# Shaping a nanobody against a Caldisphaera metallopeptidase

An aspartate sits on a short loop of this Caldisphaera sp. metallopeptidase, with an asparagine and a tyrosine close by and leucine-bearing helices alongside. This is where our nanobody is modelled to bind. Every structure and every effect on binding here is computed, not measured.

Target: MIKYQKDIKLENLVRCVILSLNMDYIKQDNVFIIRSFNTKTKAVARIYSIPSAIRYVMKIEPIYVIEIISEKFDKLTYDEKVKVIIHELLHIPIGFTGGLRPHGDKVNERIVNKLFKKINLENCIY

Starting nanobody: QVQLVESGGGSVQAGGSLRLSCAASGVTLSNNRMGWFRQAPGKQREFVAAINLLLDEDYYADSVKGRFTITRDNAKNTMYLQMDSLKPEDTAVYYCNARIFRSPNNVYNYWGQGTQVTVSS

Predicted starting complex, target first:
Amino acid sequence: MIKYQKDIKLENLVRCVILSLNMDYIKQDNVFIIRSFNTKTKAVARIYSIPSAIRYVMKIEPIYVIEIISEKFDKLTYDEKVKVIIHELLHIPIGFTGGLRPHGDKVNERIVNKLFKKINLENCIY
Amino acid sequence: QVQLVESGGGSVQAGGSLRLSCAASGVTLSNNRMGWFRQAPGKQREFVAAINLLLDEDYYADSVKGRFTITRDNAKNTMYLQMDSLKPEDTAVYYCNARIFRSPNNVYNYWGQGTQVTVSS
């Protein structure tokens, strides 16, 4: 059975990556980070958003959940963990406009690696 | 130190255009977010447009999307705001801003002195 759990250290790492990429358009109170356990997936992480039609009707701002698949993620090196986090954050559209950016020109391994080389990891080791 | 100097403000009739400039000095632009904010009399300063130089992406407030365009000239270390189809509601003092990340506890915001934009009906 799948279990969900909050993890303050993981949340702090995600928030540090947001700051280090200067993603000030991300409304951090609207981004939630959770761990999952016993998940049958090949994914290391997933991101969820609320569909725009629902947000329109409910008159709510964009909201995101980043799910970290613990059994896959915990086997990664620190650098690999940071790259996973960068990847998920890139799915959040610039300007925090809602929805998810698909894999493509703005969300791919080349962009993740480029950003990882520029990020200051010393500030994200907390 | 970091200095931001705005220019290009003035008066224009509704439907007209203006181009603001922000010349920056004393900063290496990597990891910086450059942007424009505005403040109308009696109102809080509000976001207008920005470019994240690390991500190489720009973004806009809903109220100006499709009318305003942010651009840059790296050789001149200058950012521009092209403002088209201006409305009286765009009347404000426009401020250039640089957000510079040094560390999680050392994020600095630098502001220019502002330039007045007045749009008459």

Numbering runs sequentially along each chain, without an antibody scheme. Each mutant is built on and compared with the best design so far, called the template. Changes are always in the binder.

## The charged contacts and the CDR3 tip

Problem: Is E57R with R99Y likely to harm binding?

Solution: Yes, a large loss is predicted. In the template, E57 in CDR2 forms a salt bridge with target R101, while R99 in CDR3 hydrogen-bonds to target N22 and lies against D24. The mutant has no reliable pose. An arginine facing target R101 may be repelled, but the two changes cannot be judged separately.

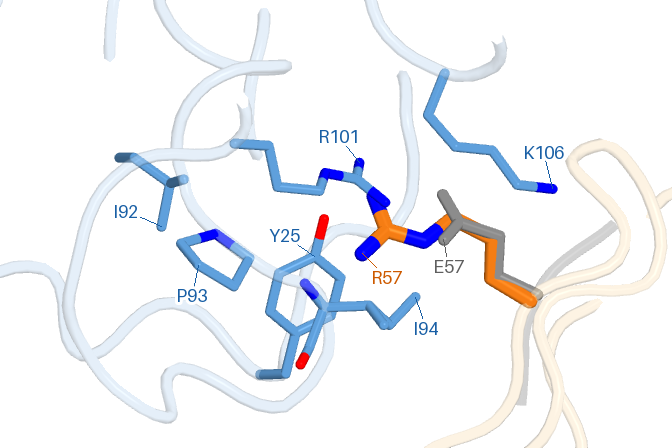
E57R laid onto the template's pose near target I94, R101 and K106, with the old side chain gray, the new one orange and target residues blue. Dashes in these pictures mark polar contacts in a single prediction; the text goes by what most predictions agree on, which may be fewer bonds.

Problem: Would P104M make binding worse or better?

Solution: Better, by prediction. P104 in CDR3 rests on target C16 and N123. Methionine keeps both and reaches target L121 and C124, suggesting that a longer, flexible nonpolar chain covers this surface more fully. P104M joins the template.

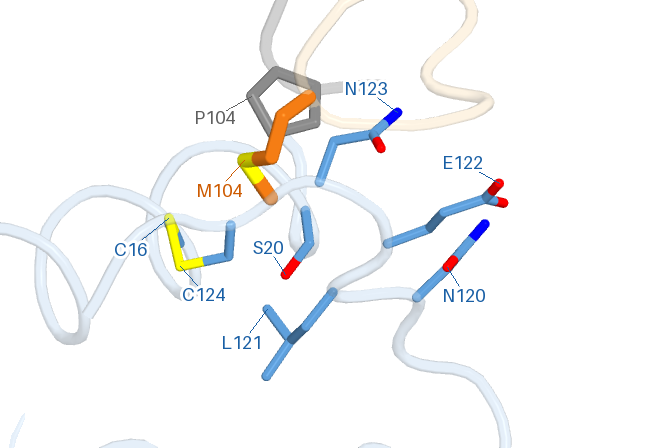
P104M beside target C16, L121, N123 and C124.

## Along the target's helices

Problem: What is the net effect of L54Y?

Solution: A large predicted loss. L54 in CDR2 nestles against target L21, L115 and K118. Tyrosine trades L115 for N22, and CDR3 shifts too, with M104 leaving target L121 and N123. The ring may be too bulky here.

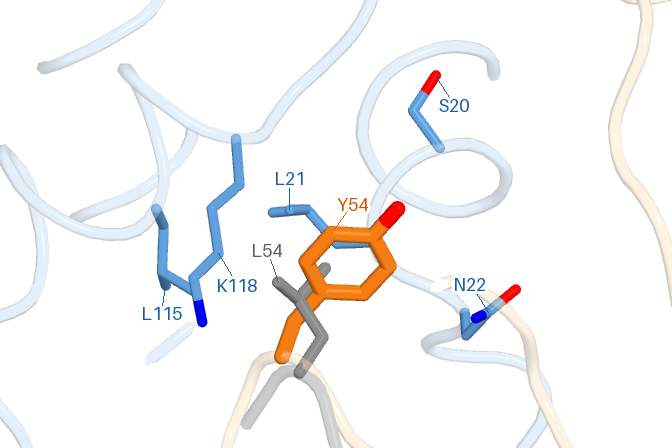
L54Y among target L21, N22, L115 and K118.

Problem: Which binds more tightly, N105Q or the template?

Solution: The template is predicted to, by far. N105 in CDR3 only grazes target N123, and glutamine makes no lasting contact. Elsewhere, contacts come and go, with L54 leaving target L115 and M104 leaving L121. The local contacts do not explain so large a drop.

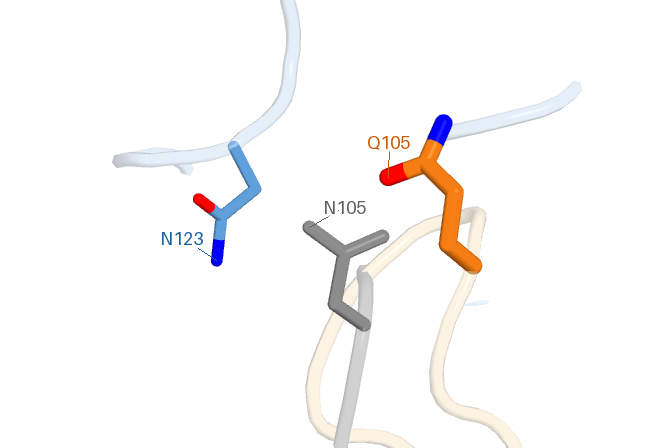
N105Q near target N123.

Problem: Is R99Q likely to be harmful?

Solution: Yes, it is predicted to weaken binding. Arginine hydrogen-bonds to target N22 and lies along D24, whereas glutamine merely brushes both. The shorter, neutral chain probably lacks the reach and charge that suit this loop.

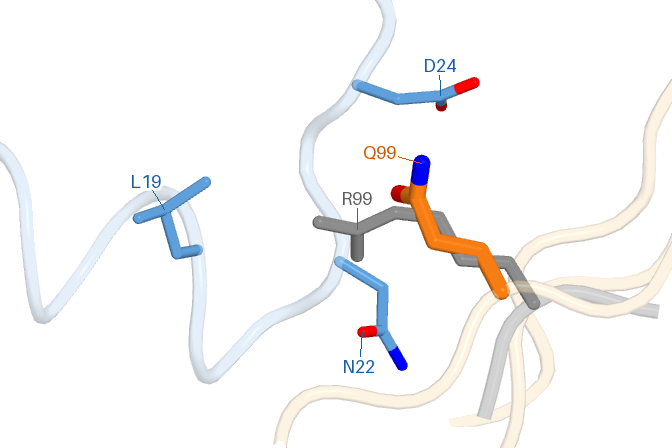
R99Q beside target L19, N22 and D24.

Problem: Would L54I with F101V make binding worse or better?

Solution: Better, in the model. I54 keeps target L21, gives up L115 and makes a backbone hydrogen bond with K118. In CDR3, F101 touches target L19, S20 and N120, while valine sits on L19 and N22. M104 loses target L121 and C124. Compact branched chains may seat the loops better, though neither change can take sole credit. Both enter the template.

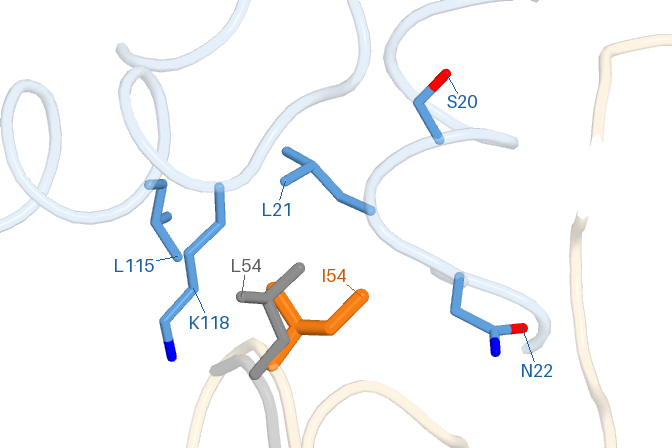
L54I among target L21, L115 and K118.

## Around target L21, N22 and D24

Problem: What is the net effect of R33K?

Solution: A large loss is expected. R33 in CDR1 forms a salt bridge with target D24. Lysine keeps that bridge and touches N22, and binder R99 gains its own bridge to D24, so the contacts do not account for the result. Arginine's flat, multi-donor head may matter beyond its charge.

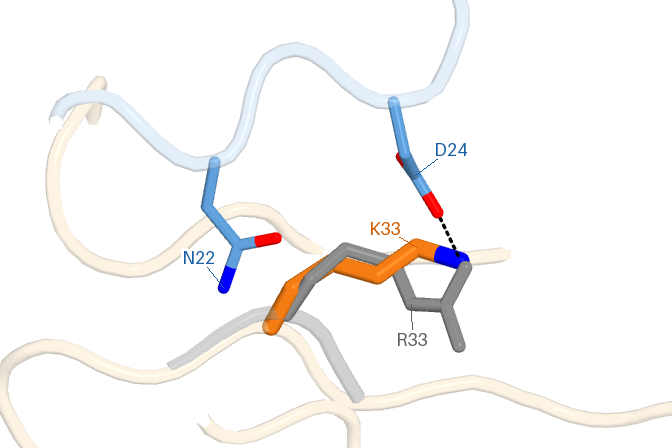
R33K beside target N22 and D24.

Problem: Which binds more tightly, R99S or the template?

Solution: The template, by a wide predicted margin. Serine retains the backbone hydrogen bond to target N22 but loses the side-chain bond and the contact with D24. Binder V107 also leaves target L19. As with glutamine, a shorter neutral residue seems unable to replace arginine.

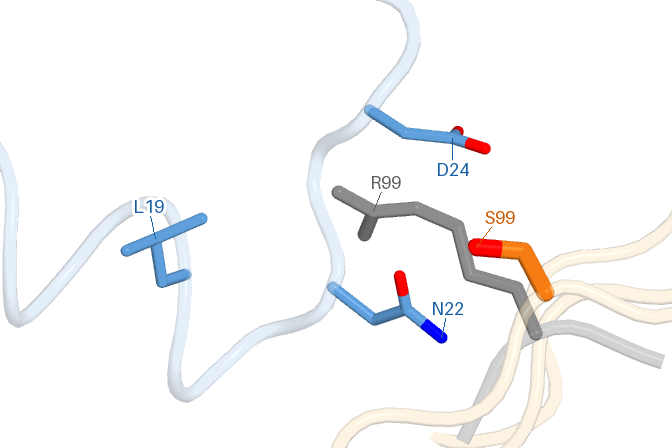
R99S near target L19, N22 and D24.

Problem: Is I54E likely to be harmful?

Solution: Yes, severely so in the prediction. Isoleucine's contact with target L21 and backbone bond to K118 give way to glancing touches of L21, L115 and K118. Despite the nearby lysine, a carboxylate appears ill suited to this leucine-lined spot.

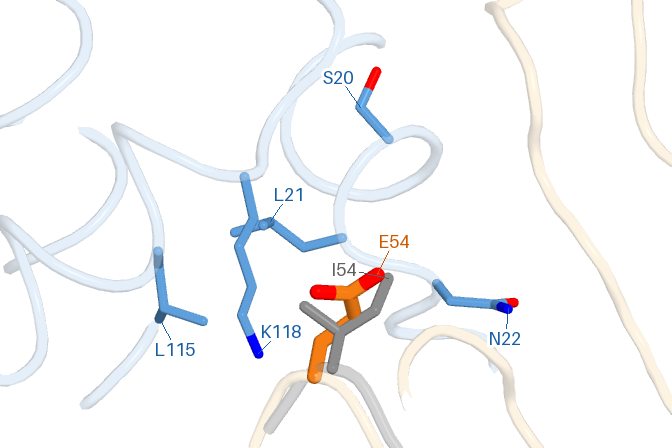
I54E among target L21, L115 and K118.

Problem: Would N52P make binding worse or better?

Solution: Much worse, as modelled. N52 in CDR2 hydrogen-bonds to the backbone of target L21 and N22, and the mutant finds no dependable pose. Proline cannot donate hydrogen bonds and may also distort the loop.

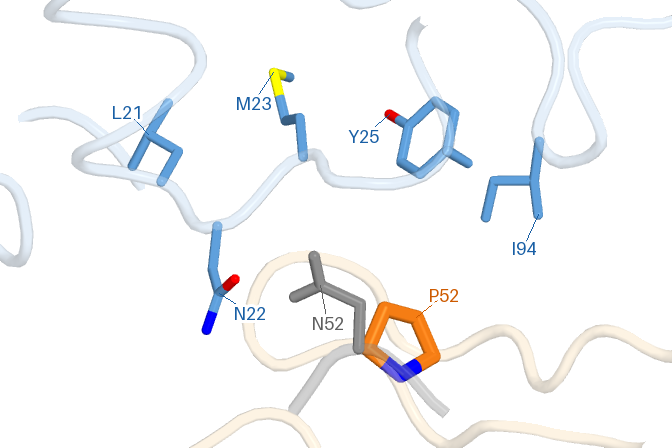
N52P near target L21, N22 and M23.

## CDR3 and the target's Y25–I94 patch

Problem: What is the net effect of V101T with S103H?

Solution: A large computed loss. Threonine replaces valine's packing on target L19 and N22 with a hydrogen bond to the L19 backbone. S103 in CDR3 skims target L19 and N123, while histidine bonds to E122. Meanwhile, M104 leaves target C16 and L19, and V107 leaves L19. The new polar bonds apparently fail to repay the lost packing, though either change could be responsible.

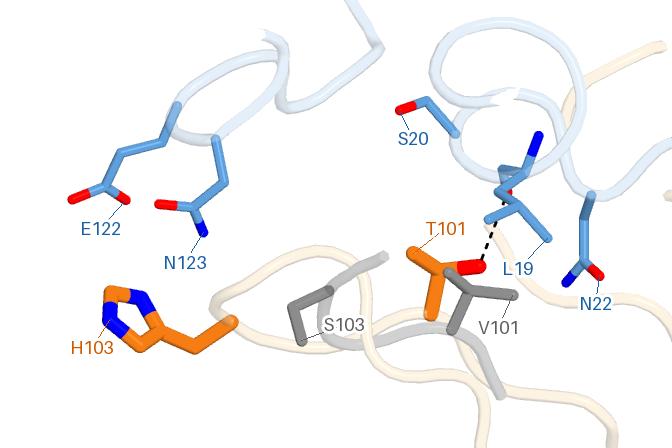
V101T and S103H near target L19, N22, E122 and N123.

Problem: Which binds more tightly, Y59L or the template?

Solution: The prediction strongly favors the template. Y59 in CDR2 covers target Y25, I94 and G95 and hydrogen-bonds to D24. Leucine keeps only I94 and G95, so it may be too small to span the patch.

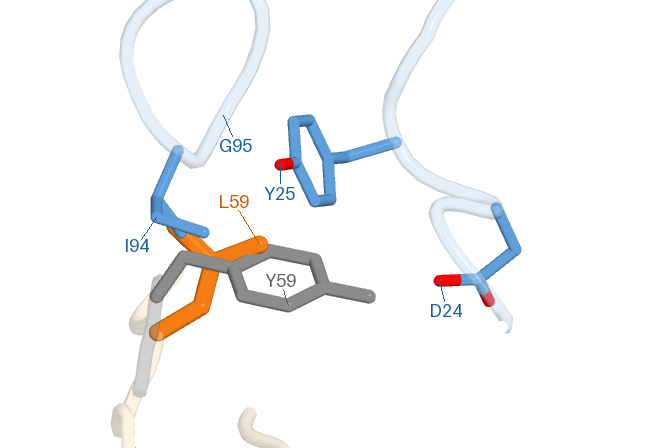
Y59L beside target D24, Y25, I94 and G95.

Problem: Is D58Y with S103H likely to be harmful?

Solution: Yes, a steep drop is predicted. D58 in CDR2 grazes target I94, and tyrosine holds no steady contact. H103 only brushes target E122 and N123. Y59 loses target G95, and M104 again leaves C16 and L19. That repeat casts suspicion on histidine without isolating it.

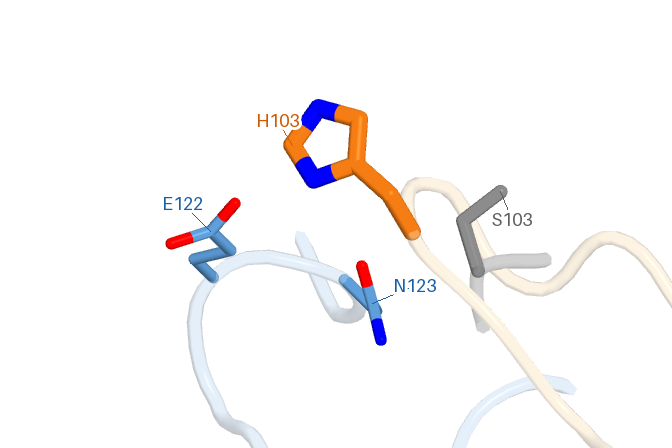
S103H near target E122 and N123.

Problem: Would Y59W make binding worse or better?

Solution: Better, according to the model. Tryptophan gives up the hydrogen bond to target D24 but still covers Y25, I94 and G95. Taken with the leucine result, this suggests that a broad aromatic face matters more than the hydroxyl. The template takes on Y59W.

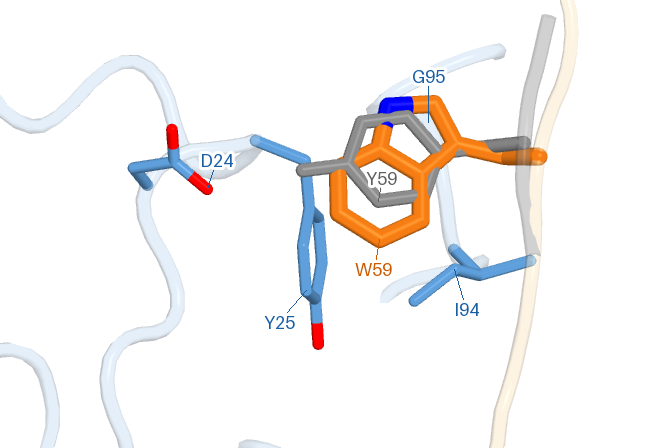
Y59W beside target D24, Y25, I94 and G95.

## The rim and the salt bridges

Problem: What is the net effect of D56S with S103W?

Solution: A predicted loss. Position 56 in CDR2 has no stable target contact before or after, and W103 just skims target N123. Binder N105 gains contacts with target L19 and S20, but M104 loses C16 and L19. Bulk at 103 may displace its neighbor, although D56S could contribute.

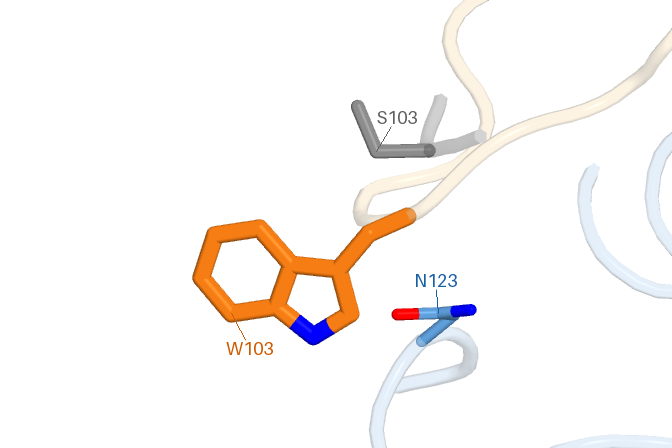
S103W near target N123.

Problem: Which binds more tightly, E57I with S103L or the template?

Solution: The template is expected to, by far. I57 keeps target I94 and adds Y25 but forfeits the salt bridge to target R101. L103 hardly meets target E122 and N123, M104 once more leaves C16 and L19, and W59 loses G95. The missing bridge and the rearranged CDR3 are both plausible causes.

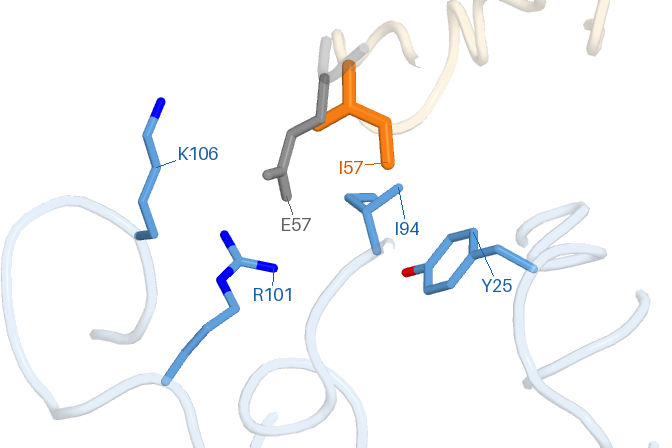
E57I among target Y25, I94, R101 and K106.

Problem: Is R33S likely to be harmful?

Solution: Yes, very harmful by prediction. Arginine lies against target N22 and D24 and forms a salt bridge with the latter, while serine offers only a hydrogen bond to D24. Since lysine also fares badly, this position seems to need arginine's shape as well as its charge.

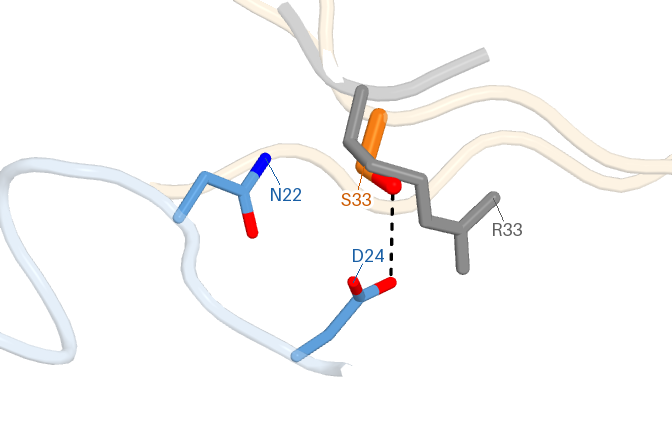
R33S beside target N22 and D24.

## The whole interface

The best design carries L54I, Y59W, F101V and P104M. It is predicted to bind far better than the starting nanobody, with a confidently modelled interface.

Final nanobody: QVQLVESGGGSVQAGGSLRLSCAASGVTLSNNRMGWFRQAPGKQREFVAAINLILDEDWYADSVKGRFTITRDNAKNTMYLQMDSLKPEDTAVYYCNARIVRSMNNVYNYWGQGTQVTVSS

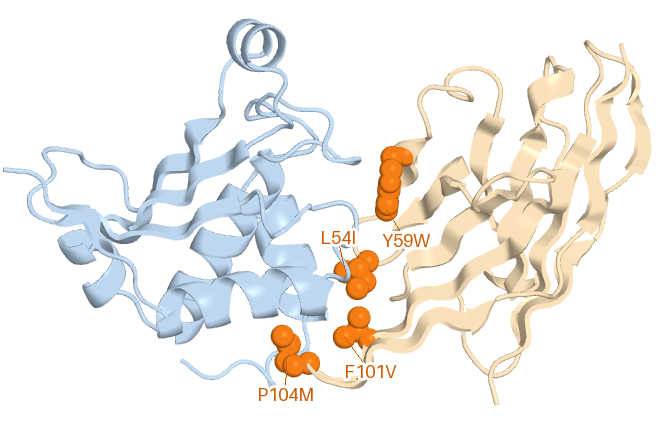
The final complex, with the target pale blue, the binder pale orange and the side chains that differ from the start as orange spheres.

At the polar center, the predictions favor binder R33 and R99 against target N22 and D24, with N52 bonding to the backbone of target L21 and N22. They also favor keeping E57 opposite target R101, though it is only ever changed alongside another residue.

Around that center, they favor fitted nonpolar side chains: a broad aromatic at 59 over target Y25, I94 and G95, and methionine at 104 against target C16, L19 and N123. Compact I54 and V101, adopted as a pair, suit target L21 and L19. Binder L55 and V107 add packing but are untested.

The predictions disfavor replacing either arginine, proline at 52, tyrosine or glutamate at 54, leucine at 59 and glutamine at 105. Position 103 looks best kept small: every mutant with a larger residue there, always with a second change, pulls M104 off target C16 and L19 and is predicted to bind more weakly.